Student: The target is a glutaredoxin family protein from Actinomycetota: MRDIVLFGKPGCHLCDEARAALDEAGVERREVDITLDPRLFREYGERIPVLSVDGEVVLELMWDAEDLRTRLGSLEA

The starting nanobody, numbered sequentially along its chain, is: QWQLVESGGGLVQAGGSLRLSCTASGFTDRAPYMGWYRQTAGNEREWVALIHRTGKARYADSVKGRFTISRDNAKNTVYLQMNSLKPEDTAVYYCTAQVGDPGTIKTKTYWGQGTPVTVSS

Backbone model:
Amino acid sequence: MRDIVLFGKPGCHLCDEARAALDEAGVERREVDITLDPRLFREYGERIPVLSVDGEVVLELMWDAEDLRTRLGSLEA
Amino acid sequence: QWQLVESGGGLVQAGGSLRLSCTASGFTDRAPYMGWYRQTAGNEREWVALIHRTGKARYADSVKGRFTISRDNAKNTVYLQMNSLKPEDTAVYYCTAQVGDPGTIKTKTYWGQGTPVTVSS
């Protein structure tokens, strides 16, 4: 299983859209609040929502379920 | 390599309009978004507008109804039409894009050097 992580924060409209895209595509993930870790905030504060897969940033800022399919290759059911 | 070049900034009176342009060298048709951020002295950059590869746009609340982002794929250019400008819109405006590396799942974010906009009262 891939380690899929969504980096975001509360009150982030783009992060809400990212969650909706992940839910639409049926993608299970861990969600990380970057405001709780100063290193993550410095790294991702201007880039959230950030989706990483196995430690690699795959998508950031604005993306939808089709972008997920394209970047992750086939998420074939 | 990818390069983003902004233009169109300048001095304008409140209530006026400006159109910013950002031309990309390289492929932008694979980028999920292109967009604009702005920064005032002593503050962090804030997002202004983003445009998805499908043409769907999102705006910060502070600019909704006044700014319009658009994209011309034939020219590899993104535009920001700024109407009804206010003194608080004064900032350096930066173009940005995310580009996926075809050989990996990695992405890289590119930024322009910035184009200054001053809105006088």

Tutor: Every structure and every effect on binding here is a computed prediction, plausible but not measured.

Student: I claim that mutating the binder's glutamine 98 to tryptophan improves predicted binding. Agree or disagree?

Tutor: Disagree; it is predicted to bind worse, so the starting design remains the incumbent. Neither version docks convincingly, so contacts cannot explain why a bulky ring fares poorly at this CDR3 position.

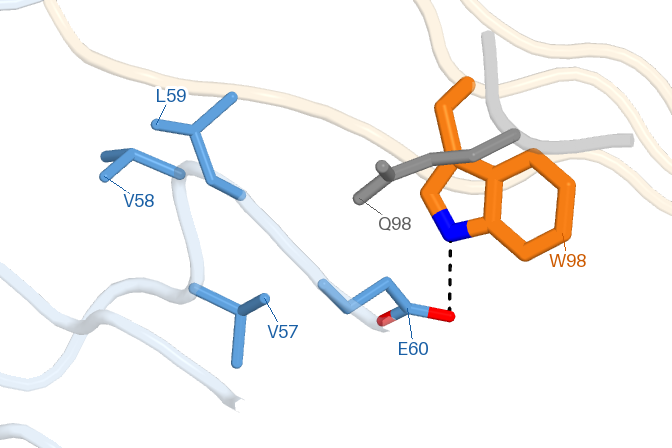
Glutamine 98 to tryptophan near target Val57, Val58, Leu59 and Glu60, with the old side chain gray, the new one orange and target residues blue. Dashes in these pictures mark polar contacts in a single prediction; the text goes by what most predictions agree on, which may be fewer bonds.

Student: Is predicted binding lower or higher after leucine 50 to isoleucine?

Tutor: Neither; essentially the same. The incumbent has no reliable placement, while the mutant rests this CDR2 residue against target Met62. Moving the branch of a hydrophobic side chain brings no clear gain, so Leu50 stays.

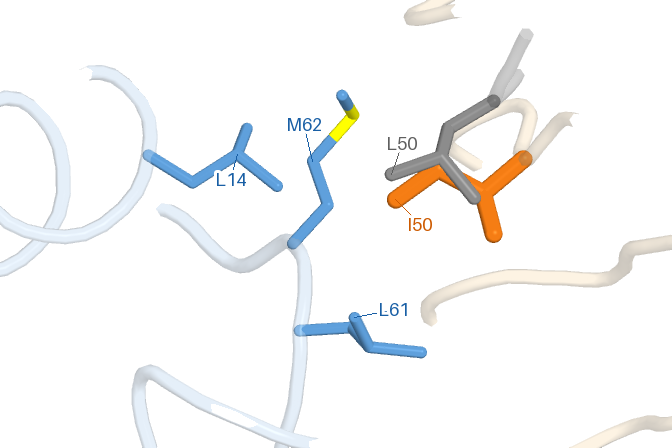
Leucine 50 to isoleucine, with target Leu14, Leu61 and Met62.

Student: Tell me plainly whether isoleucine 105 to proline helps or harms.

Tutor: Neither, really, in the prediction. Proline restricts the CDR3 backbone and removes an amide hydrogen, but the binder's placement stays uncertain. Ile105 is kept.

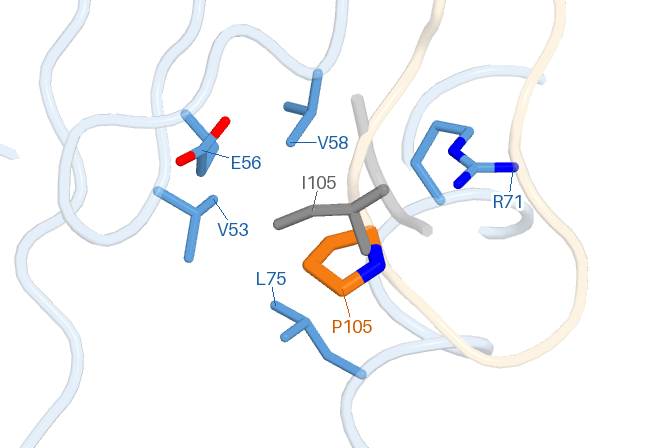
Isoleucine 105 to proline, with target Val53, Glu56, Val58, Arg71 and Leu75.

Student: My claim is that aspartate 101 to alanine beats the incumbent. Do you agree?

Tutor: I disagree; predicted binding is about equal. Removing this negative charge from CDR3 leaves the docking unresolved, and the mutation is dropped.

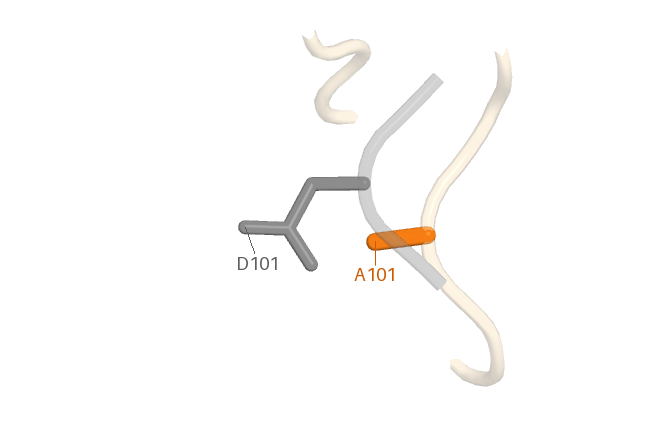
Aspartate 101 to alanine, with no target residue close enough to draw.

Student: Does modelled binding go down or up with histidine 52 to arginine?

Tutor: Down, so His52 stays. A compact CDR2 ring becomes a long, positive side chain, but neither design offers trustworthy contacts to explain the loss.

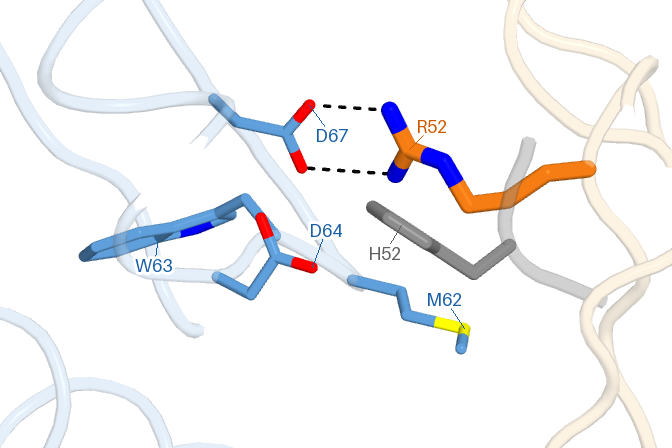
Histidine 52 to arginine, with target Met62, Trp63, Asp64 and Asp67.

Student: Does arginine 53 to tyrosine help or harm?

Tutor: It harms predicted binding, and Arg53 stays. CDR2 may be losing a positive charge that suits the target's acidic Asp64, Glu66 and Asp67. That is tentative, since neither design settles into a dependable position.

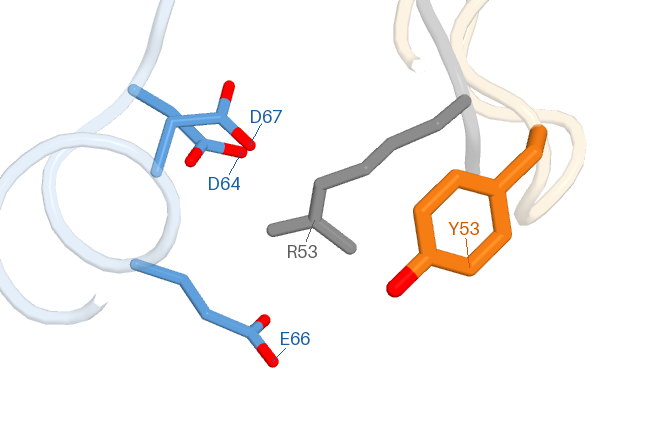
Arginine 53 to tyrosine, with target Asp64, Glu66 and Asp67.

Student: Suppose I say proline 32 to arginine makes a better binder. Agree or disagree?

Tutor: Disagree; it is expected to bind worse and is set aside. The docking is uncertain with either residue at this CDR1 position, so no particular contact can take the blame.

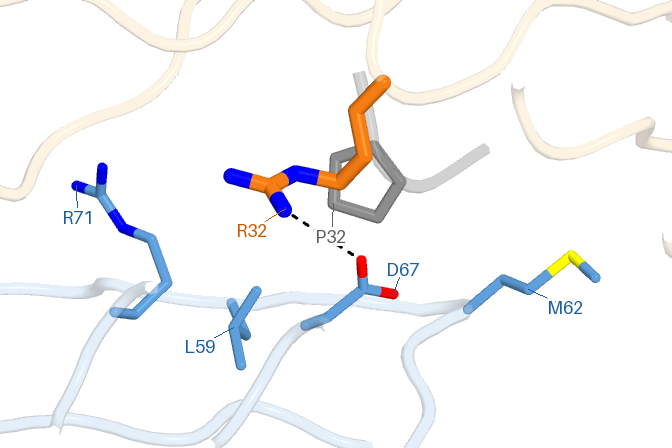
Proline 32 to arginine, with target Leu59, Met62, Asp67 and Arg71.

Student: Is predicted binding lower or higher after proline 32 to isoleucine?

Tutor: Far higher, and this mutant becomes the incumbent. The binder now docks convincingly, although Ile32 only grazes target Leu59, Met62 and Asp67. Such light contact hardly explains so large a gain, so isoleucine may help CDR1 take a suitable shape. Merely removing proline cannot be enough, because arginine does that too.

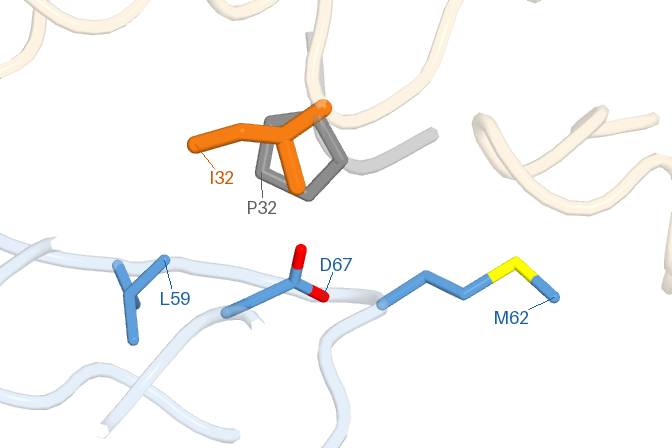
Proline 32 to isoleucine, with target Leu59, Met62 and Asp67.

Student: Plainly, does tyrosine 33 to aspartate help or harm?

Tutor: It harms, by the prediction, so Tyr33 stays. Its ring in CDR1 lies against target Leu61 and Met62, whereas aspartate only brushes those two and Glu60. A short, charged group probably suits that greasy patch poorly. In the binder's framework, Tyr37 and Trp47 also lose their packing against target Leu61, and Tyr37 loses its hydrogen bond to the backbone of target Glu46.

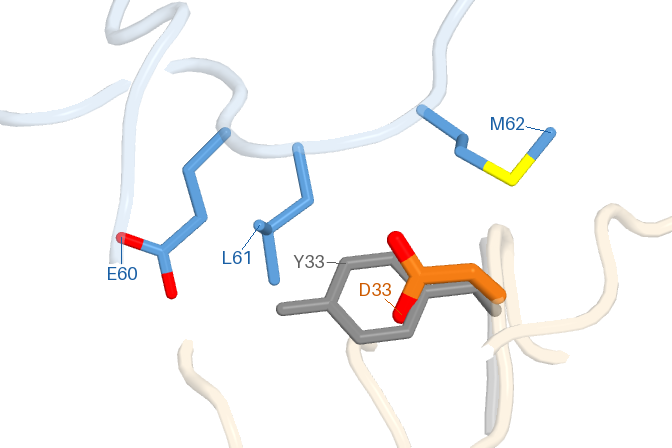
Tyrosine 33 to aspartate, with target Glu60, Leu61 and Met62.

Student: I propose that histidine 52 to tyrosine improves on the incumbent. Agreed?

Tutor: No; it is predicted to bind far worse. The binder's His52 sits against target Met62 and Asp64 and hydrogen-bonds to Asp67. With tyrosine, reliable docking disappears, perhaps because the longer side chain cannot reproduce that geometry. Histidine is kept.

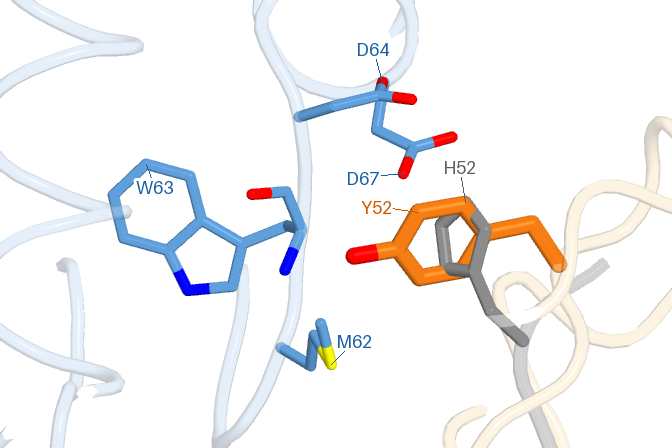
Histidine 52 to tyrosine, with target Met62, Trp63, Asp64 and Asp67.

Student: Is computed binding weaker or stronger after tyrosine 33 to arginine?

Tutor: Far weaker, and the incumbent stands. The ring that covers target Leu61 and Met62 is gone, and the binder no longer finds a clear position. Both charges fare badly here, which suggests that the patch needs a broad nonpolar surface.

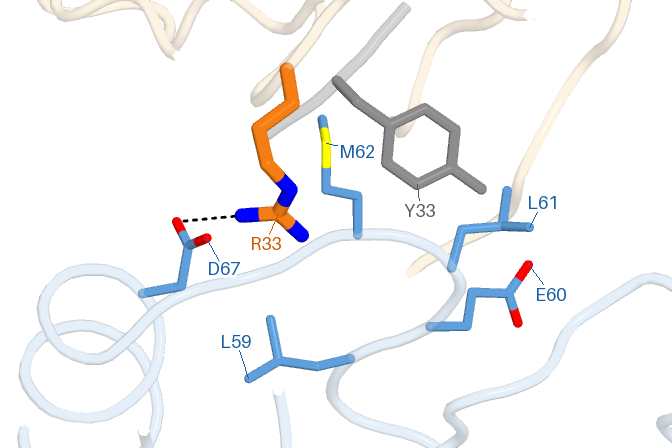
Tyrosine 33 to arginine, with target Leu59, Glu60, Leu61, Met62 and Asp67.

Student: Tell me whether glutamine 98 to asparagine helps or harms.

Tutor: It helps predicted binding, so Asn98 joins Ile32 in the incumbent. Glutamine lightly touches target Leu59 and Glu60, while the shorter amide grazes only Glu60. The contacts do not explain the gain: binder Tyr37 and Trp47 actually lose their packing against target Leu61, and Tyr37 its hydrogen bond to the backbone of target Glu46.

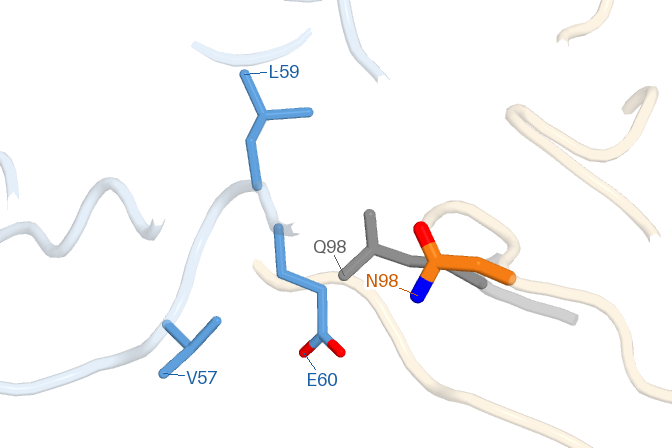
Glutamine 98 to asparagine, with target Val57, Leu59 and Glu60.

Student: Histidine 52 to tryptophan gives a better binder than the incumbent. Agree or disagree?

Tutor: Disagree; modelled binding is far worse, and His52 stays. Histidine's fit against target Met62 and Asp64, with its hydrogen bond to Asp67, gives way to an unresolved complex. Arginine, tyrosine and tryptophan are all larger and all lose, so space may be tight here.

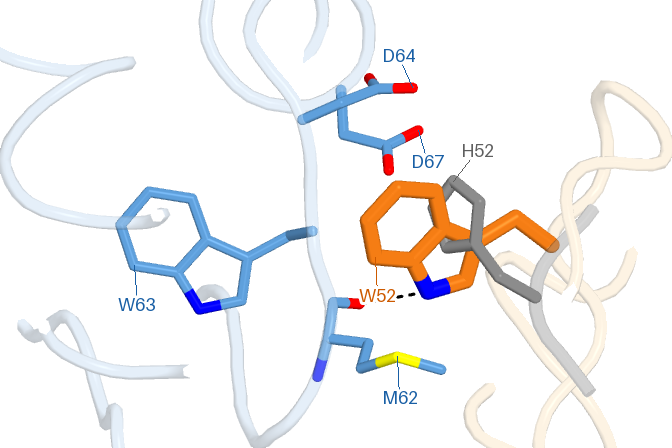
Histidine 52 to tryptophan, with target Met62, Trp63, Asp64 and Asp67.

Student: Is expected binding lower or higher after alanine 57 to threonine?

Tutor: Higher, and Thr57 is carried into the incumbent. Alanine at this CDR2 position makes no consistent contact, while threonine just reaches target Met62. Binder Tyr37 regains its packing against target Leu61 and its hydrogen bond to the backbone of target Glu46, and the binder's own Glu46 now rests against that same glutamate. The benefit may therefore come largely from how the framework sits.

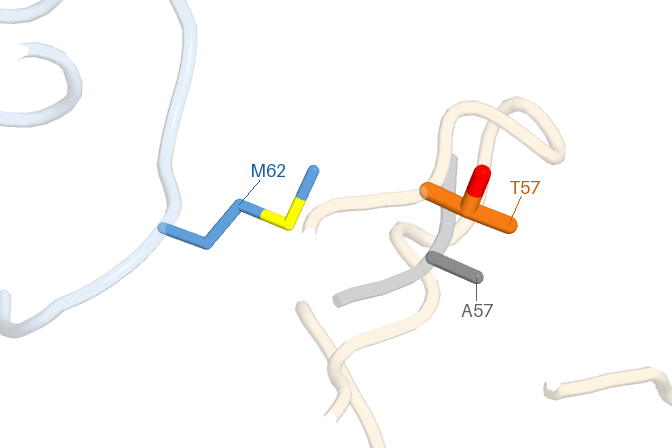
Alanine 57 to threonine, with target Met62.

Student: Give me a plain verdict on isoleucine 32 to methionine: help or harm?

Tutor: Harm, in the prediction, so Ile32 stays. Isoleucine now lies against target Asp67, and methionine reaches target Leu59 and Arg71 as well, but the contact between binder Glu46 and target Glu46 is lost. The stiffer, branched isoleucine may support the loop better. Touching more of the target need not improve a design.

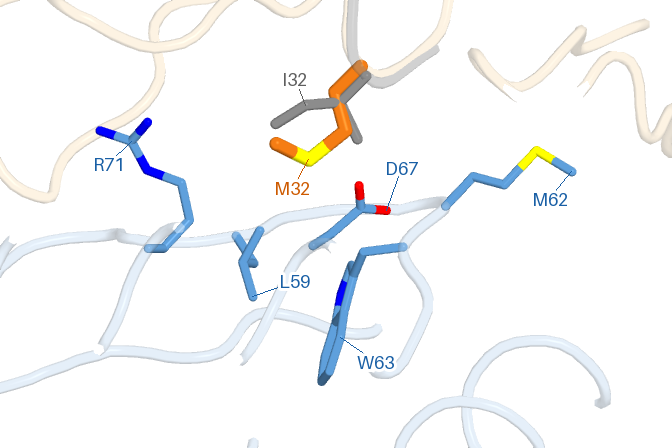
Isoleucine 32 to methionine, with target Leu59, Met62, Trp63, Asp67 and Arg71.

Student: I claim that aspartate 101 to leucine outdoes the incumbent. Agree or disagree?

Tutor: Disagree; predicted binding is about equal, and Asp101 is kept. Either side chain only skims target Arg71, though the mutant loses the hydrogen bond from the backbone of binder Ile105 to that arginine. Alanine makes little difference too, so this side chain probably contributes little.

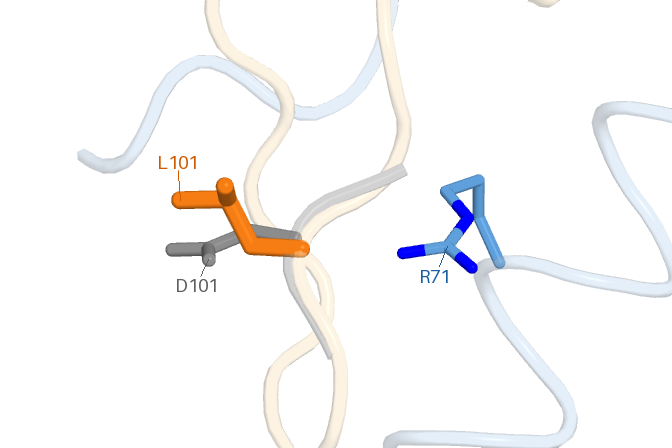
Aspartate 101 to leucine, with target Arg71.

Student: Which design comes out best overall?

Tutor: The one combining proline 32 to isoleucine, glutamine 98 to asparagine and alanine 57 to threonine. Its interface is confidently modelled, and it is predicted to bind far better than the start: QWQLVESGGGLVQAGGSLRLSCTASGFTDRAIYMGWYRQTAGNEREWVALIHRTGKTRYADSVKGRFTISRDNAKNTVYLQMNSLKPEDTAVYYCTANVGDPGTIKTKTYWGQGTPVTVSS

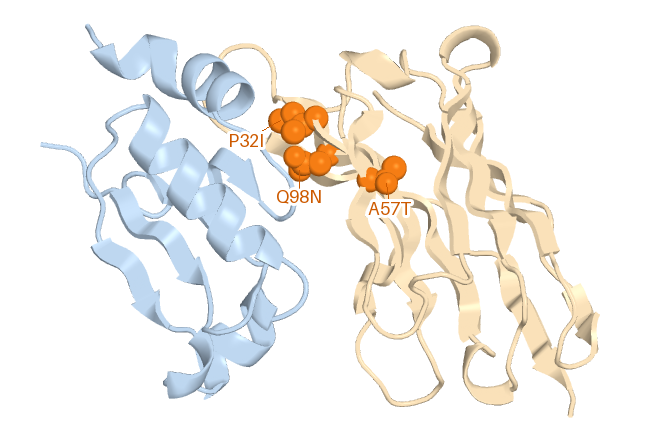
The whole final complex, with the target pale blue, the binder pale orange and the side chains that differ from the start as orange spheres.

Student: What does this target want from a binder?

Tutor: The predictions favor aromatic and aliphatic cover for target Leu61 and Met62. Binder Tyr33 and Leu50 contact both, while framework Tyr37 and Trp47 lie against Leu61 and hydrogen-bond to target Glu46.

Around that patch, they favor positive side chains facing the target's acids. Binder Arg53 forms salt bridges with target Asp64 and Asp67, binder Lys56 and Arg58 with target Glu17, and binder Lys106 with target Glu56.

In CDR3, hydrophobic Ile105 nestles against target Val53, Val58, Arg71 and Leu75, while the backbone of binder residues 104 to 106 hydrogen-bonds to target Arg71 and binder Thr107 to the backbone of target Val58. Most of these roles rest on the modelled structure alone.

The mutants favor isoleucine at binder position 32, compact histidine at 52, and the small polar threonine at 57 and asparagine at 98. The predictions argue against a charge at 33, larger side chains at 52, tyrosine at 53, tryptophan at 98, and proline, arginine or methionine at 32.